Side-chain changes in a minibinder against a Gemella glutaredoxin domain

The target was a glutaredoxin domain-containing protein from Gemella, and its sequence here may cover only one domain. The site combined a helix bearing hydrophobic and charged side chains with several neighboring loops.

Target sequence: MEYILYFAETCPDTAPFKEKLAELGITYKEVEVMSSLKNFKEFLFVRDTYTQFEGIRGNMKIGIPCLVISESECILELSELTKLK

The starting binder, 73 residues forming three helices: GNMSKEEKKILEGFMDMFGVFYDKVKDSPKKQKAVEKGFKKLEEIAESAKDEEELFEKAKKEEQKLVKYLPNN

Co-folded model of the target and the binder:
Amino acid sequence: MEYILYFAETCPDTAPFKEKLAELGITYKEVEVMSSLKNFKEFLFVRDTYTQFEGIRGNMKIGIPCLVISESECILELSELTKLK
Amino acid sequence: GNMSKEEKKILEGFMDMFGVFYDKVKDSPKKQKAVEKGFKKLEEIAESAKDEEELFEKAKKEEQKLVKYLPNN
Repeated sequence: MEYILYFAETCPDTAPFKEKLAELGITYKEVEVMSSLKNFKEFLFVRDTYTQFEGIRGNMKIGIPCLVISESECILELSELTKLK
Repeated sequence: GNMSKEEKKILEGFMDMFGVFYDKVKDSPKKQKAVEKGFKKLEEIAESAKDEEELFEKAKKEEQKLVKYLPNN
């Protein structure tokens, strides 16, 4: 499965997250969540269904950037990216 | 009328986003008032938007107004 990064250009956490992914040599499809309703709804589906978002939904937290690595796993924390290698 | 399930999810996403903005500007009463206005606008948009696309586009415009208050990194 291709990895997918959900992010917003306006989110200041995006740049450090992408920089770390590049350091680790991790490739991914980019989905900018504010670019279209389609992209926004795609991200919301991930937010609704992945258990890593428990404690985020409806709690004044967005959950981006988010790296989806499988149908059931995603990484929300910069520090957790090192676990991929 | 009643918002659809999909419209409610879109609104919740923006409410959480504005909540992040509010937390990041909590040391500035002026900026906090701007975000509070944004929350009120979201409520108005939720009551008046005719479909998901209008909800998204109007809420996105309100989000863009608040981006200038975020710290530059």

Every structure and every verdict on binding below came from computation, with no experimental measurement behind it. Each variant was made from, and compared with, the best design so far, called the baseline. Residues belong to the binder unless marked as the target's.

The first variant combined Glu12Arg, Met17Leu and Glu43Ile. In helix 1, Met17 had rested against target Phe40 and Ile62, while neither glutamate had a steady partner. Together the substitutions were expected to hurt. Leu17 kept only target Ile62, Arg12 grazed target Arg47, and Ile43 stayed off the interface. Reduced hydrophobic packing may have contributed, but no single cause was isolated.

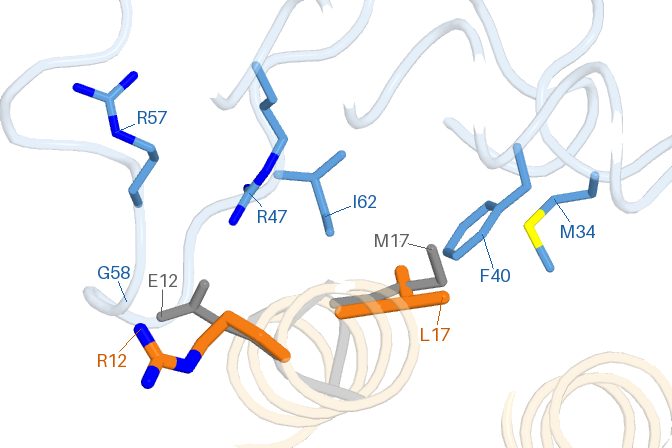
Met17Leu and Glu12Arg near target Phe40, Arg47 and Ile62, with old side chains gray, new ones orange and target residues blue. Throughout, dashed lines are the polar contacts of just the one model drawn; a bond that most other predictions lack is treated as absent in the text.

Glu12Arg and Met17Leu were next joined by Val67Ala, which shortened a helix 3 side chain lying against target Thr10. Predicted binding was about unchanged. Leu17 again lost target Phe40, but Ala67 still reached target Thr10, and Glu63 settled against target Thr10 and Met34. Those gains may have offset the loss.

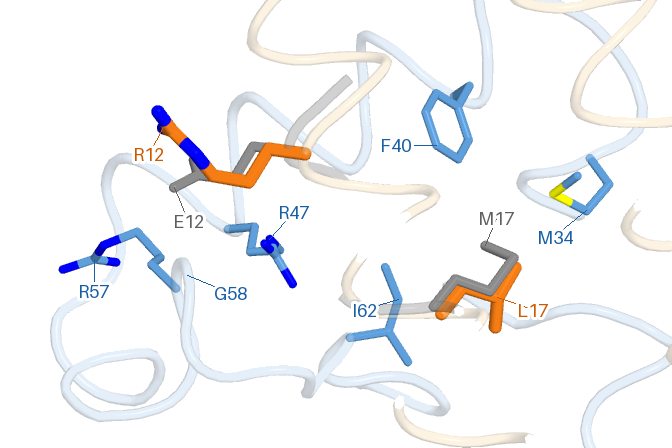
Met17Leu and Glu12Arg beside target Phe40, Arg47, Gly58 and Ile62.

Lys9Ile and Glu52Asp altered two salt bridges, from Lys9 to target Asp48 and from Glu52 to target Lys41. The pair was expected to make little difference. The shorter Asp52 kept its charge and its bridge, while Ile9 leaned on target Leu44, plausibly trading a charge pair for a hydrophobic contact of similar worth.

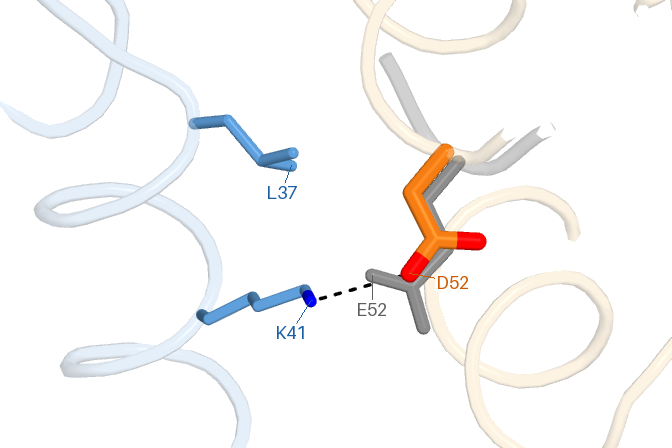
Glu52Asp beside target Leu37 and Lys41.

Another variant carried Met17Leu, Glu63Leu and Val67Ala. Met17 had touched target Phe40 and Ile62, Val67 had touched target Thr10, and Glu63 had only brushed target Thr10 and Met34. It was expected to bind about as well as the baseline. Leu17 retained both partners, Leu63 skimmed target Met34, and Ala67 lost steady contact, suggesting that the valine contributed little.

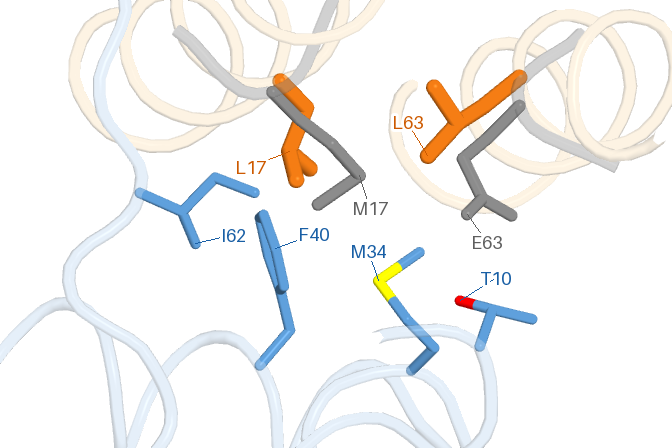
Met17Leu and Glu63Leu with target Thr10, Met34, Phe40 and Ile62.

Glu12Val, Asp16Arg and Asn73Tyr came together. Asp16 had formed a salt bridge with target Arg47 and hydrogen bonds to the backbone of target Gly58 and Met60. The terminal Asn73 had touched target Pro12, and Glu12 had no steady partner. This variant was expected to be a far weaker binder. Arg16 put a positive charge beside target Arg47, the backbone bonds vanished, and Lys9 lost its bridge. Val12 remained free, while Tyr73 reached target Cys11, Pro12 and Ile62. Charge reversal was the likeliest cause, since arginine repels arginine and cannot accept hydrogen bonds as a carboxylate does.

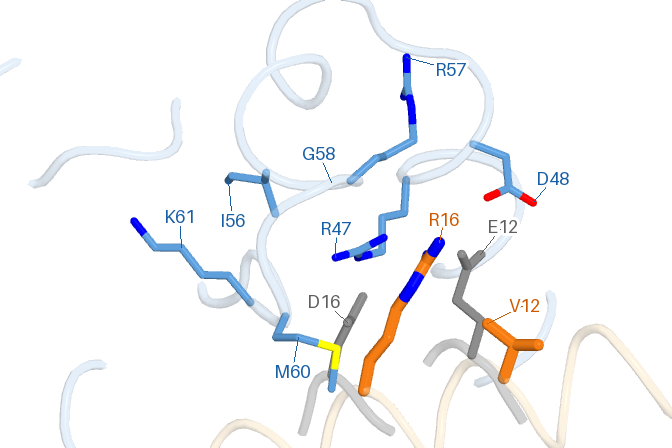
Asp16Arg and Glu12Val near target Arg47, Gly58 and Met60.

Met17Leu was then paired with Lys24His, changing the methionine against target Phe40 and Ile62 and a helix 1 lysine with no lasting contact. This pair was expected to help, and both substitutions entered the baseline. Leu17 now lay against target Met34, while His24 had no steady partner. These contacts did not explain the gain.

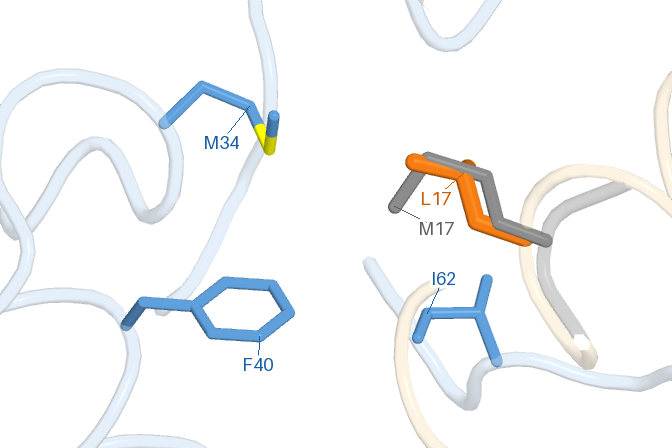
Met17Leu among target Met34, Phe40 and Ile62.

Leu17Val and Glu52Tyr replaced the leucine touching target Met34 and the glutamate paired with target Lys41. They were expected to hurt greatly. The binder could no longer be placed reliably on the target, leaving no contacts to interpret. Valine is shorter and less suited to helices than leucine, and tyrosine adds a bulky ring, so either could have disturbed the fit.

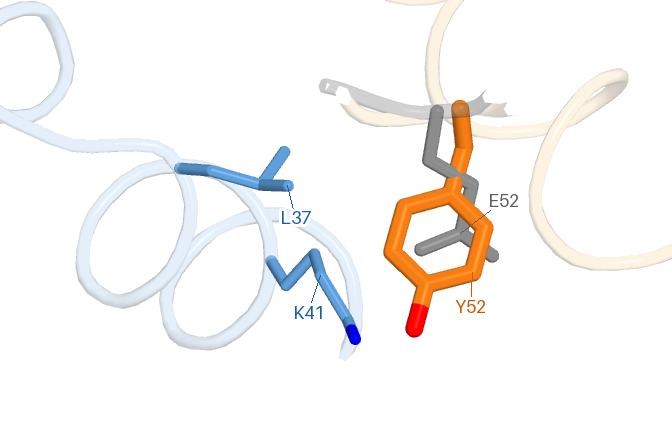
Glu52Tyr with target Leu37 and Lys41.

The next variant held Glu12Lys, Leu17Met and Glu52Asp. In the baseline, these positions met target Gly58, Met34 and Lys41, respectively. A weaker binder was expected. Met17 touched target Met34 and Ile62, and Asp52 kept its bridge, but Lys12 hardly reached target Gly58, and Asp16 lost its bonds to the backbone of target Gly58 and Asn59. A looser hold on that loop may have outweighed the added packing.

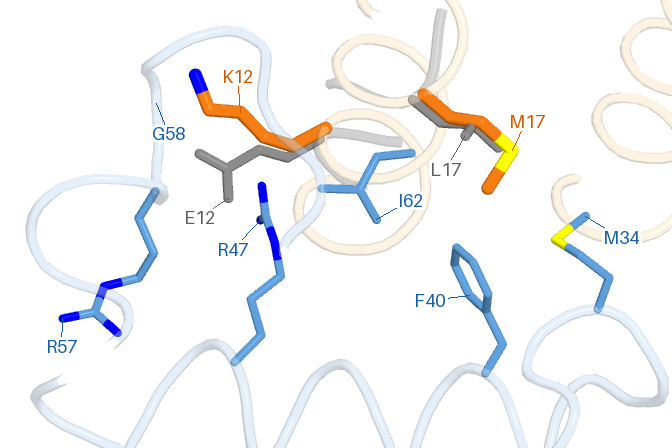
Leu17Met and Glu12Lys near target Met34, Gly58 and Ile62.

Phe39Leu, Glu52Tyr and Phe56His spanned helices 2 and 3. Phe39 had touched target Met60, Glu52 had bridged to target Lys41, and Phe56 had nestled among target Met34, Ser36, Leu37 and Phe40. The result was expected to be a much weaker binder, and no dependable bound structure emerged. Polar histidine probably suited that largely hydrophobic patch poorly, although the other substitutions could share the blame.

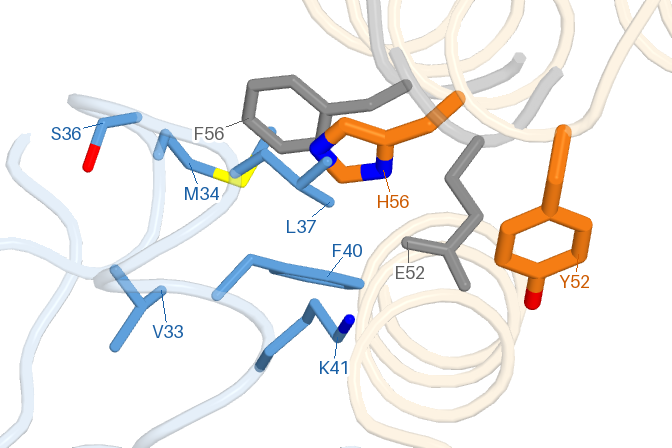
Phe56His and Glu52Tyr laid onto the baseline's pose, near target Met34, Leu37, Phe40 and Lys41.

Phe39Tyr, Glu53Asp and Phe56Ser changed the same two phenylalanines and a glutamate resting on target Leu37. This set was expected to hurt severely. Its position on the target was uncertain, but a small polar serine would plausibly leave bare the surface that Phe56 had covered.

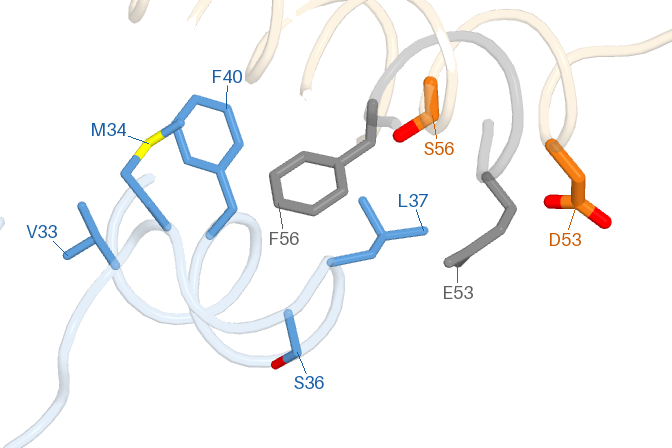
Phe56Ser and Glu53Asp laid onto the baseline's pose, near target Met34, Leu37 and Phe40.

Phe39Ile, Glu52Met and Pro71Phe replaced residues contacting target Met60, Lys41 and Pro12, respectively. Little change in binding was expected. Ile39 and Phe71 made no steady contact, and Met52 only grazed target Leu37 and Lys41. Meanwhile Asp16 and Leu17 gained target Ile62, and Phe21 gained target Pro12. Phe39 and the Glu52 salt bridge thus appeared dispensable, at least with new packing elsewhere.

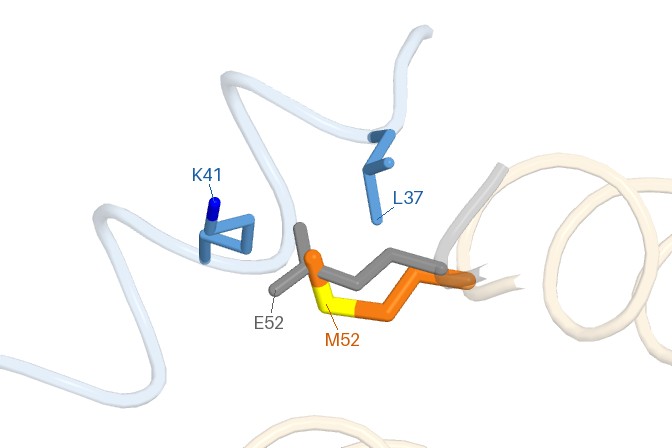
Glu52Met beside target Leu37 and Lys41.

Glu52Tyr and Phe56His were also tried with Leu70Phe, altering the bridge to target Lys41, the ring on the hydrophobic patch and a loop contact with target Thr10. Far weaker binding was expected, and the complex could not be modelled with confidence. Phe39 was intact here, which pointed toward the substitutions at 52 and 56 without separating them.

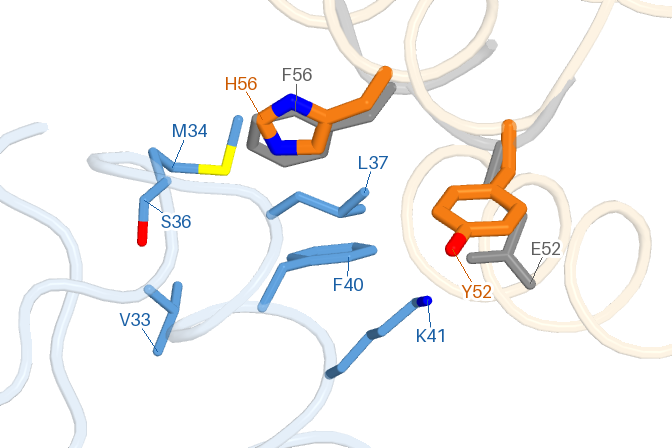
Phe56His and Glu52Tyr with target Met34, Leu37, Phe40 and Lys41.

Glu52Trp and Phe56Leu changed only that bridge and that ring. They were expected to hurt greatly, again leaving no trustworthy placement. Leucine is hydrophobic but may not replace a broad, flat ring. Alternatively, tryptophan may have been too bulky, as every variant with an aromatic residue at 52 had fared badly.

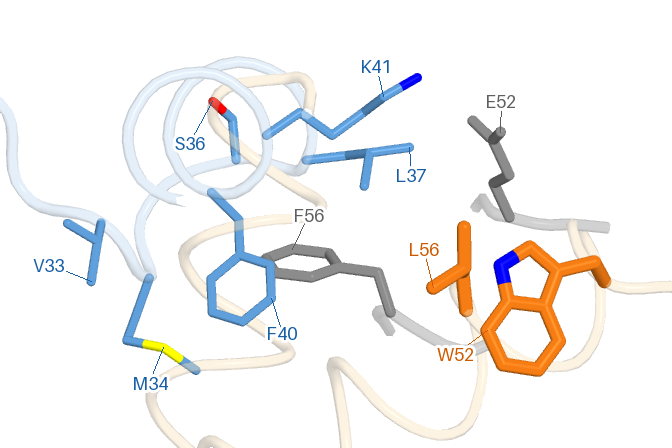
Phe56Leu and Glu52Trp laid onto the baseline's pose, near target Met34, Leu37, Phe40 and Lys41.

Leu66Val, Val67Ala and Lys68Ser shortened three consecutive side chains in helix 3, of which only Val67 had a steady partner, target Thr10. The variant was expected to be a stronger binder and became the baseline. Ala67 kept that contact, and its neighbors stayed free. Elsewhere Glu12 gained a salt bridge with target Arg47, Asp16 and Leu17 reached target Ile62, and Pro71 left target Pro12. The smaller side chains may together have let helix 1 seat more closely.

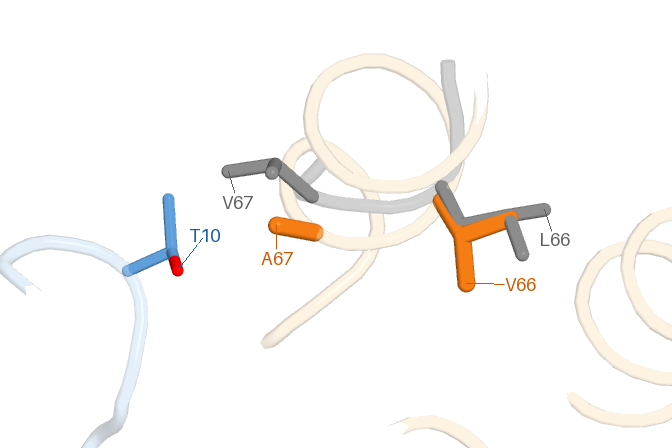
Val67Ala and Leu66Val with target Thr10.

Phe21Trp and Tyr69Phe exchanged aromatic residues. Phe21 had lightly brushed target Thr10, and Tyr69 had no steady contact. The pair was expected to hurt badly. Trp21 pressed against target Thr10, Cys11 and Pro12, Phe69 stayed free, and Glu12 lost its bridge. The larger ring may have displaced helix 1, so added contact need not mean a better fit.

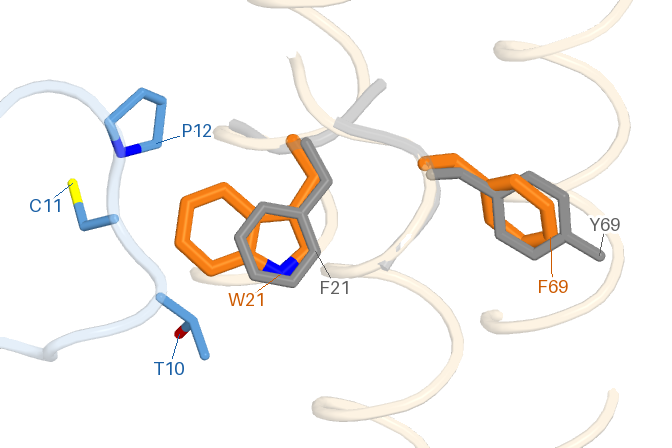
Phe21Trp and Tyr69Phe with target Thr10, Cys11 and Pro12.

Glu12Gln and Asp23Glu both lay in helix 1. Glu12 had paired with target Arg47 and touched target Gly58, whereas Asp23 had no partner. They were expected neither to help nor to hurt. Gln12 kept only target Gly58, Glu23 stayed free, and Phe21 gained target Pro12. The bridge from position 12 therefore seemed optional, and its loss alone was unlikely to explain the previous result.

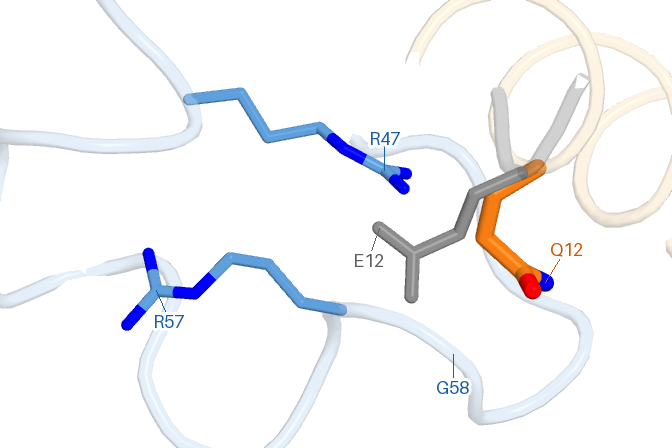
Glu12Gln near target Arg47, Arg57 and Gly58.

Glu7Met in helix 1 came with Glu57Gln and Ala59Leu in helix 3, all at positions without steady target contact. The trio was expected to help and was carried into the baseline. None of the new side chains engaged the target, but His24 gained a hydrogen bond to target Asp13. Altered packing within the binder was a possible cause, though the contacts could not establish it.

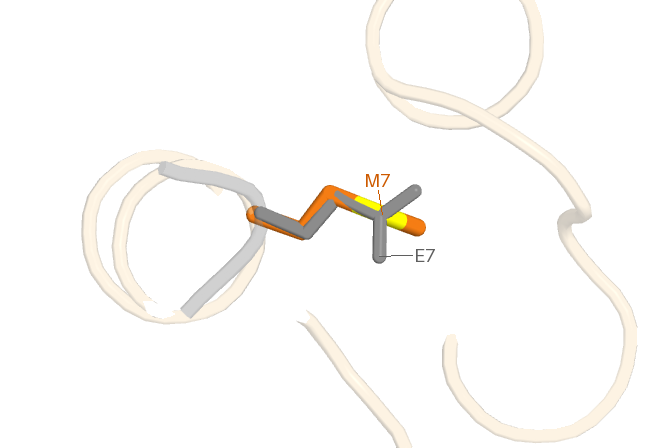
Glu7Met, with no target residue close enough to be drawn.

Asp16Ala, Glu52Ile and Lys60Val replaced three charged residues. Asp16 had held target Arg47 and the backbone of target Gly58, Asn59 and Met60. Glu52 had paired with target Lys41, and Lys60 had bonded to the backbone of target Met34. The variant was expected to be a weaker binder. Ala16 still touched target Met60, Lys61 and Ile62, Ile52 met target Leu37, and Val60 grazed target Met34, but their polar bonds were gone, as was that of His24. A new bridge from Glu6 to target Lys41 apparently could not compensate.

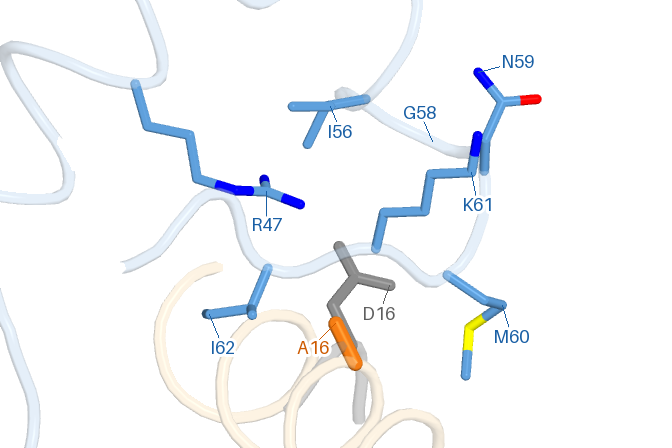
Asp16Ala near target Arg47, Gly58, Asn59 and Met60.

The best design overall carried Glu7Met, Met17Leu, Lys24His, Glu57Gln, Ala59Leu, Leu66Val, Val67Ala and Lys68Ser. It was expected to be a far stronger binder than the starting design, and its interface was predicted with confidence.

Its sequence: GNMSKEMKKILEGFMDLFGVFYDHVKDSPKKQKAVEKGFKKLEEIAESAKDEEELFQKLKKEEQKVASYLPNN

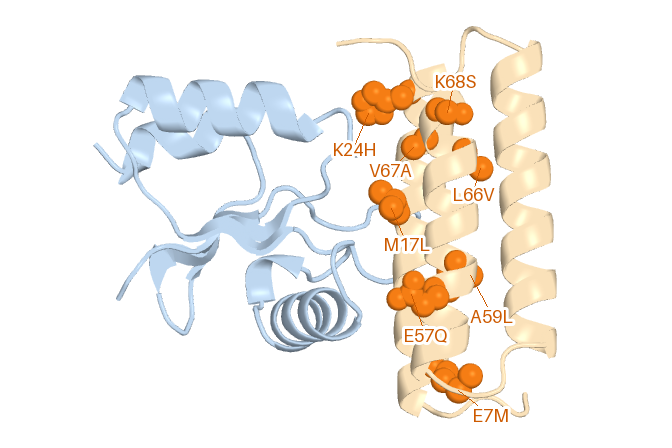
The whole final complex, with the target pale blue, the binder pale orange and side chains that differ from the start as orange spheres.

For this target, the predictions favored two apparent anchors, both inferred from combined substitutions. One was Phe56 against target Met34, Leu37 and Phe40, a patch also covered by Ile10 and Phe14, which were never varied. The other was Asp16, a short acidic side chain that paired with target Arg47 and bonded to the target backbone from Gly58 to Met60. Around them, the favored design set Leu17 on target Ile62 and Ala67 on target Thr10, with hydrogen bonds from His24 to target Asp13, Lys60 to target Met34 and Glu63 to target Thr10.

The salt bridges from positions 9, 12 and 52 appeared replaceable. The predictions disfavored variants that removed or reversed the charge at 16, replaced Phe56, or put an aromatic ring at 52 or tryptophan at 21. They favored keeping the anchors while adjusting their surroundings, including smaller side chains at the end of helix 3 and changes at positions outside the interface.